Target, a KEOPS complex subunit from Candidatus Thermoplasmatota: MRSAVIEIEFEERKDLDIIFRSVKPEVEKEIPKTKVSIEKIDNKMMILRIESKDTSSLRAACNSFLRWIETARSVKEVIEVEDN

Starting nanobody, numbered sequentially along the chain: QVQLVESGGGSVQAGGSLRLSCAASGNVSILNAMGWFRQGPGKEREGVASIKLSDGSTYYTDSVKGRFTISQDNAKNTIYLQMNSLKPEDTAMYFCAGGRIWISNEADEDDYGYWGRGTQVTVSS

All structures and binding outcomes here are computed predictions, not measurements.

## Round 1

What happens to affinity when the binder changes S to R at position 29 and S to G at position 104?

Prediction: It falls sharply, and the starting design remains the reference.

S29 hydrogen-bonds to target K35, while S104 pairs backbones with target K40, touches I41 and hydrogen-bonds to D42. The variant cannot be placed reliably. Glycine may loosen that pairing, but either substitution could be responsible.

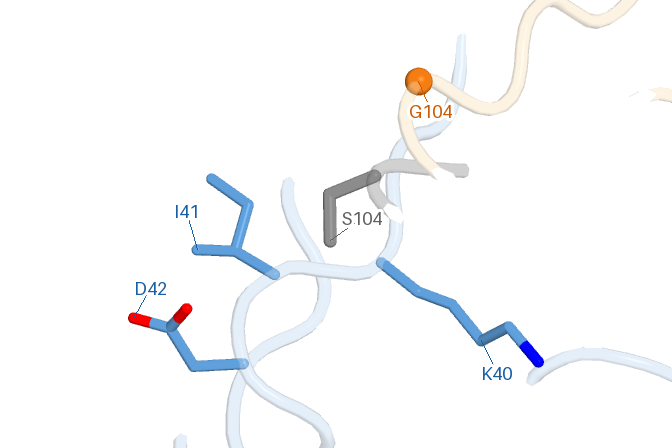
S to G at position 104, with the old residue gray, the new orange, and target K40, I41 and D42 blue. These views use one predicted model apiece and draw its polar contacts as dashes; the text counts only contacts that most of the models share.

## Round 2

Is R to K at position 100 an upgrade or a downgrade for binding?

Prediction: An upgrade, and the new reference.

Both residues pair backbones with target I38. Lysine also rests against target V27 and hydrogen-bonds to its backbone, suggesting that its compact charged tip fits better than arginine's broad one.

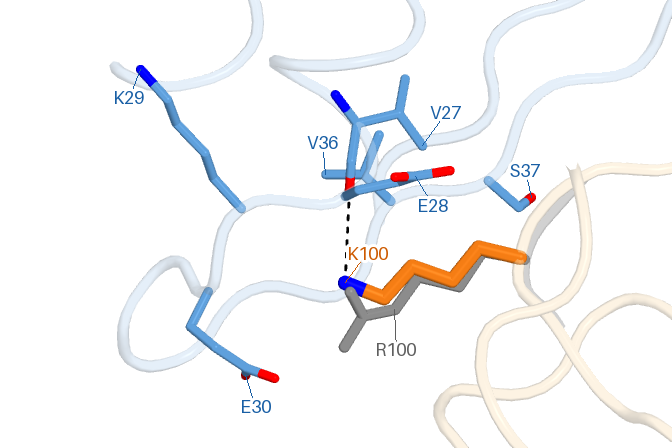
R to K at position 100, near target V27, E28 and K29.

## Round 3

Does binding improve with K to D at position 100 and S to Y at position 104?

Prediction: No, it is much weaker. The reference stands.

No dependable pose emerges. Aspartate cannot donate lysine's hydrogen bond to target V27, and tyrosine may crowd serine's place beside target I41 and D42.

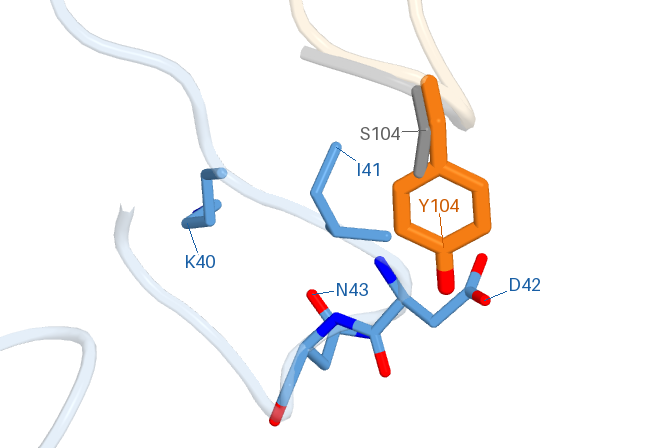
S to Y at position 104, overlaid on the reference pose beside target K40 through N43.

## Round 4

How does affinity respond to S to F at position 29 and K to R at position 100?

Prediction: It falls, so neither is kept.

F29 trades serine's packing against target K35 for a backbone hydrogen bond. R100 gives up the contacts with target V27, and reversing the earlier gain could explain the decline by itself.

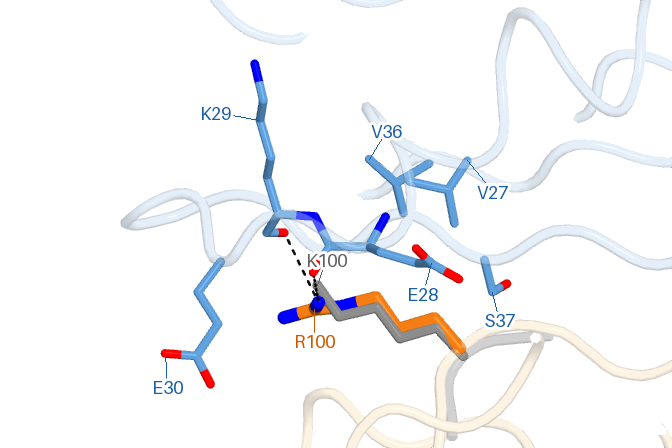
K to R at position 100, near target V27, V36 and S37.

## Round 5

Is I to Y at position 103, with D to E at position 111, a step up or down?

Prediction: A long step down in binding. Both are discarded.

I103 lies against target F20 and K40, and D111 forms a salt bridge with target K24. Larger side chains may disturb this arrangement, but with no trustworthy pose the cause stays open.

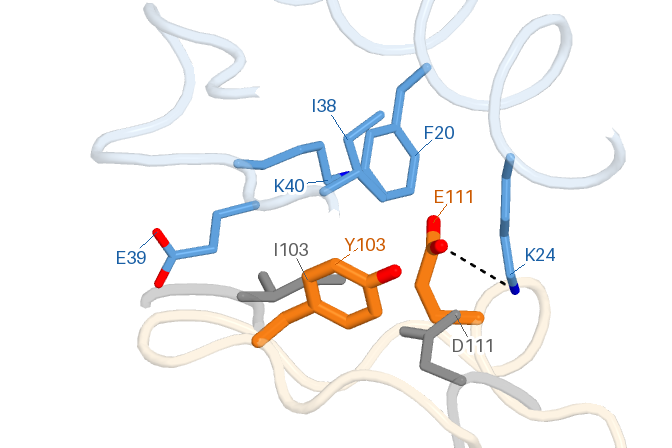
I to Y at position 103 and D to E at position 111, with target F20, K24 and K40.

## Round 6

Do W to N at position 102, N to Q at position 105 and D to W at position 110 strengthen binding?

Prediction: No, they weaken it greatly. The reference holds.

The variant finds no convincing placement. N105 and D110 only graze the target, whereas W102 covers target E39 and pairs backbones with I38 and K40, making its replacement a plausible culprit.

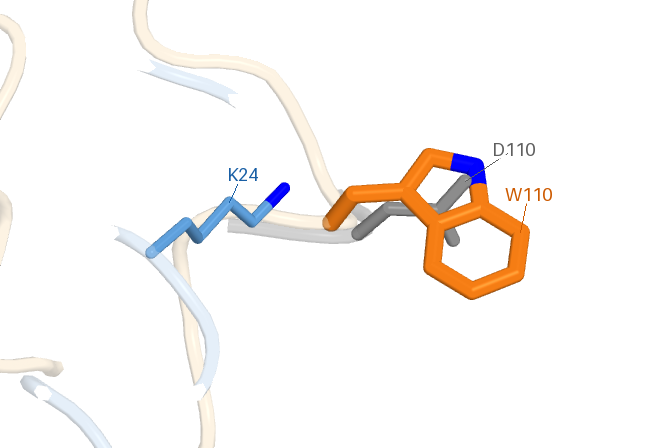
D to W at position 110, overlaid on the reference pose near target K24.

## Round 7

Where does affinity go with N to I at position 32 and G to M at position 113?

Prediction: It rises, and both enter the reference.

I32 touches target S37, as asparagine does. M113 reaches target E28, where glycine makes no steady contact. That added packing may explain the gain, though neither substitution is tested alone.

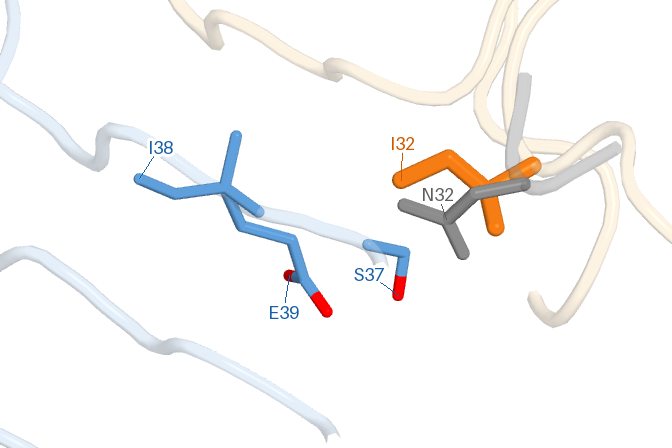
N to I at position 32, beside target S37, I38 and E39.

## Round 8

Are I to F at position 101, I to N at position 103 and S to D at position 104 an upgrade or a downgrade?

Prediction: An upgrade in binding. All three carry forward.

F101 retains target F20, K24, E28 and I38 and adds V27, apparently filling the space between helix and strand more fully. N103 keeps target K40 but loses F20. D104 preserves serine's backbone bonds while bringing a like charge near target D42, and binder N105 now meets target N43. The gains seem to outweigh the costs.

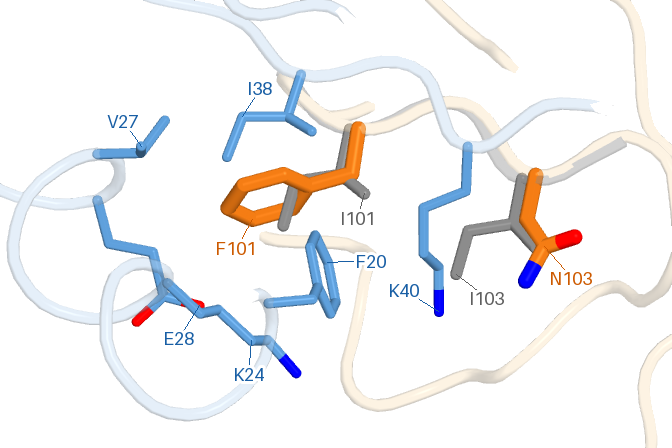
I to F at position 101 and I to N at position 103, with target F20, V27, I38 and K40.

## Round 9

Is binding tighter with K to R at position 52 and D to E at position 111?

Prediction: Yes, and this becomes the reference.

R52 keeps the salt bridge to target E39 without lysine's packing. E111 still touches target F20 but moves its salt bridge from K24 to K40. Glutamate is thus tolerated here, hinting that tyrosine is the problem in round 5, although the surrounding residues differ.

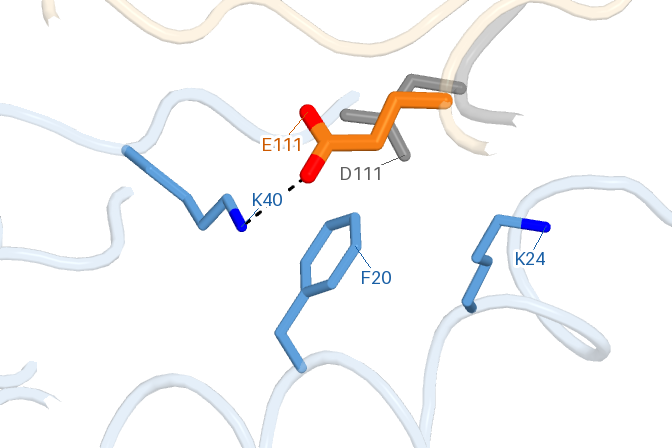
D to E at position 111, with target F20, K24 and K40.

## Round 10

What do K to R at position 100, D to S at position 104 and M to Q at position 113 do to affinity?

Prediction: They lower it. The reference stays.

R100 abandons target V27 and K29 for the V36 backbone, and Q113 swaps packing against target E28 for a hydrogen bond. Binder E106 also loses its salt bridge to target R13. S104 removes the like charge near target D42, apparently without making up the difference.

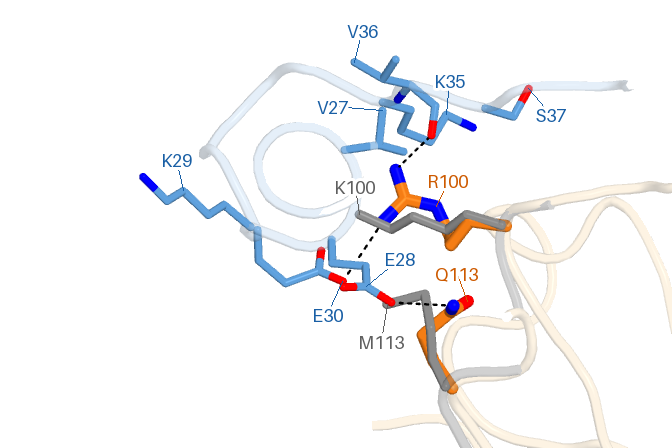
K to R at position 100 and M to Q at position 113, near target V27, E28 and V36.

## Round 11

Does binding gain or lose from R to K at position 52, W to R at position 102 and D to V at position 104?

Prediction: It loses heavily, and none is retained.

No reliable complex results. Since K52 bridges to target E39 in earlier designs, suspicion falls on replacing W102 and D104, which line the target strand from I38 to I41.

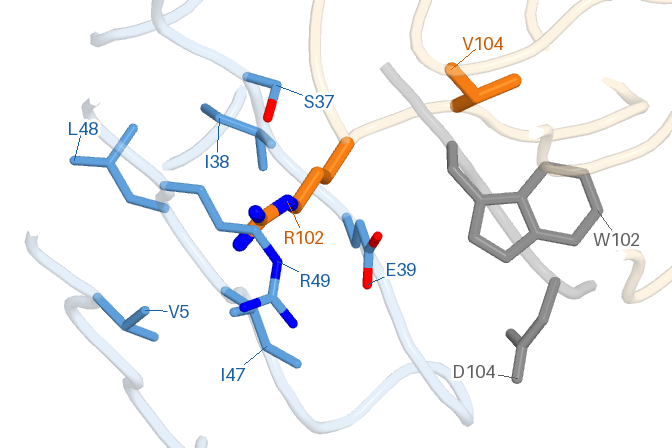
W to R at position 102 and D to V at position 104, overlaid on the reference pose near target E39, I47 and R49.

## Round 12

Do I to M at position 32, N to I at position 105 and M to K at position 113 help binding?

Prediction: No, it is far weaker. The reference is unchanged.

M32 keeps target S37 and adds E39, and I105 still meets target N43. K113 scarcely reaches target E28 despite their opposite charges, and binder K100 loses its bond to target K29. These modest shifts do not fully explain so large a drop.

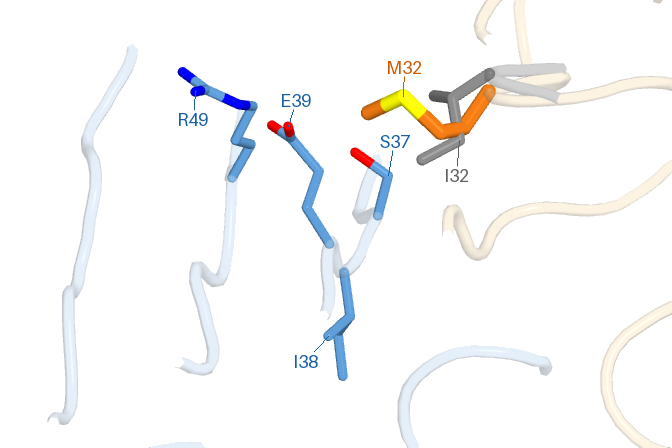
I to M at position 32, near target S37, E39 and R49.

## Round 13

What happens to affinity with F to I at position 101 and M to A at position 113?

Prediction: It falls, and both are set aside.

I101 loses target V27, and A113 hardly brushes target E28. Binder I30 and I32 gain packing, but links to target K29, N43 and R13 disappear. The smaller side chains probably cover the helix less well.

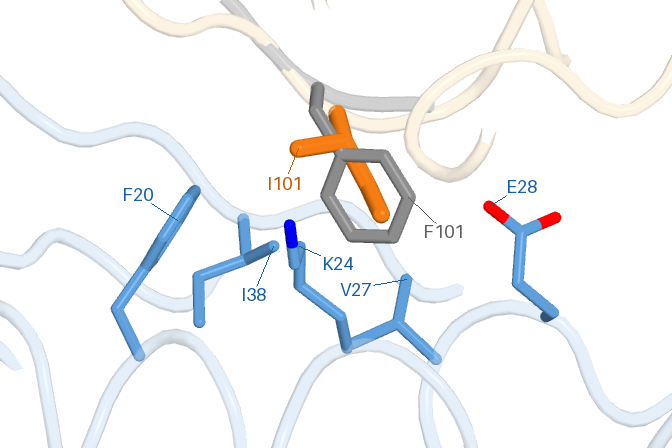
F to I at position 101, among target F20, K24, V27, E28 and I38.

## Round 14

Is K to R at position 100, with F to I at position 101, an upgrade or a downgrade?

Prediction: A downgrade in binding. The reference remains.

R100 shifts from target V27 and K29 to V36 and S37. I101 reaches target V27 this time but misses E28, suggesting that isoleucine struggles to span both. Peripheral contacts also rearrange, including loss of the salt bridge to target R13.

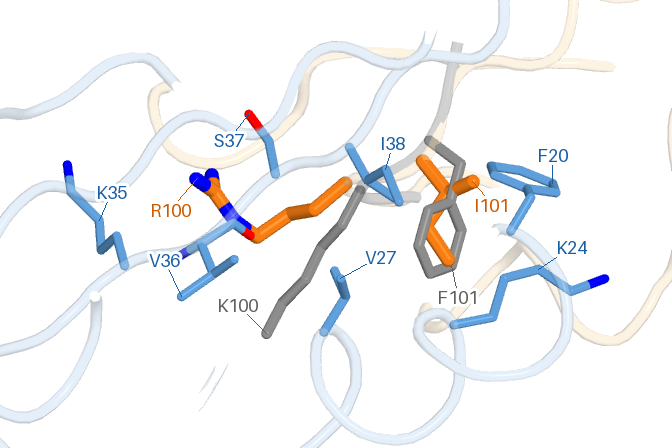
K to R at position 100 and F to I at position 101, with target F20, V27, V36 and S37.

## Round 15

Does binding improve with N to L at position 103, D to V at position 104 and E to P at position 111?

Prediction: No, it worsens greatly. None carries forward.

All three reference residues contact target K40, and the variant has no credible pose. Proline cannot form the salt bridge and may distort the loop, though its share of the loss is unknown.

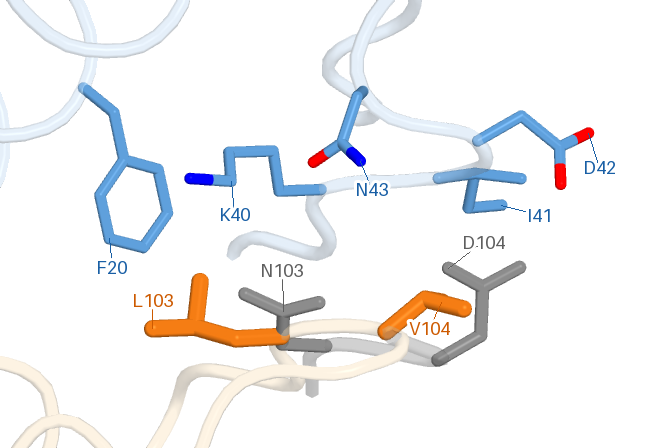
D to V at position 104 and N to L at position 103, near target F20, K40 and D42.

## Round 16

How does affinity change with D to F at position 104 and E to V at position 111?

Prediction: It drops steeply, leaving the reference in place.

F104 keeps target K40 and I41 and adds E39, but loses the hydrogen bond to the D42 backbone. V111 only skims target F20 and K40. A new salt bridge from binder D108 to target K40 apparently cannot compensate.

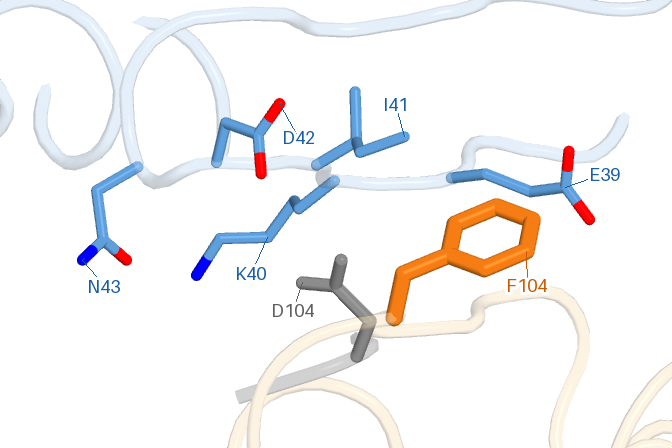
D to F at position 104, beside target E39 through N43.

## What the target favors

The best design comes from round 9 and is predicted to bind far better than the start: QVQLVESGGGSVQAGGSLRLSCAASGNVSILIAMGWFRQGPGKEREGVASIRLSDGSTYYTDSVKGRFTISQDNAKNTIYLQMNSLKPEDTAMYFCAGGKFWNDNEADEDEYMYWGRGTQVTVSS

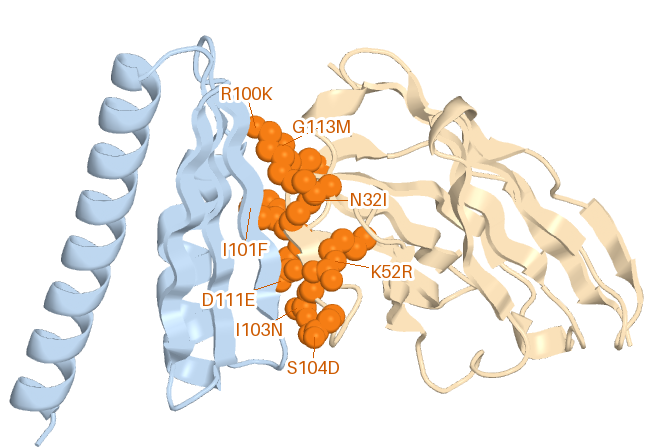
The final complex, with the target pale blue, the binder pale orange and substituted side chains as orange spheres.

The predictions favor a CDR3 loop whose backbone, at positions 100, 102 and 104, pairs with target I38 and K40. Lysine at 100, reaching the target backbone at V27 and K29, has the clearest support because its advantage over arginine is tested alone.

The other preferences are inferred from combined substitutions: an aromatic F101 between helix and strand, W102 over target E39, a small polar S or D at 104, an acidic residue at 111 near target K24 or K40, and methionine at 113 against target E28. Outside CDR3, I32 rests on target S37 and a positive residue at 52 pairs with target E39.

The modelled results argue against arginine or aspartate at 100, shrinking 101 or 113, replacing W102, putting glycine or a hydrophobic or aromatic side chain at 104, and removing the charge at 111.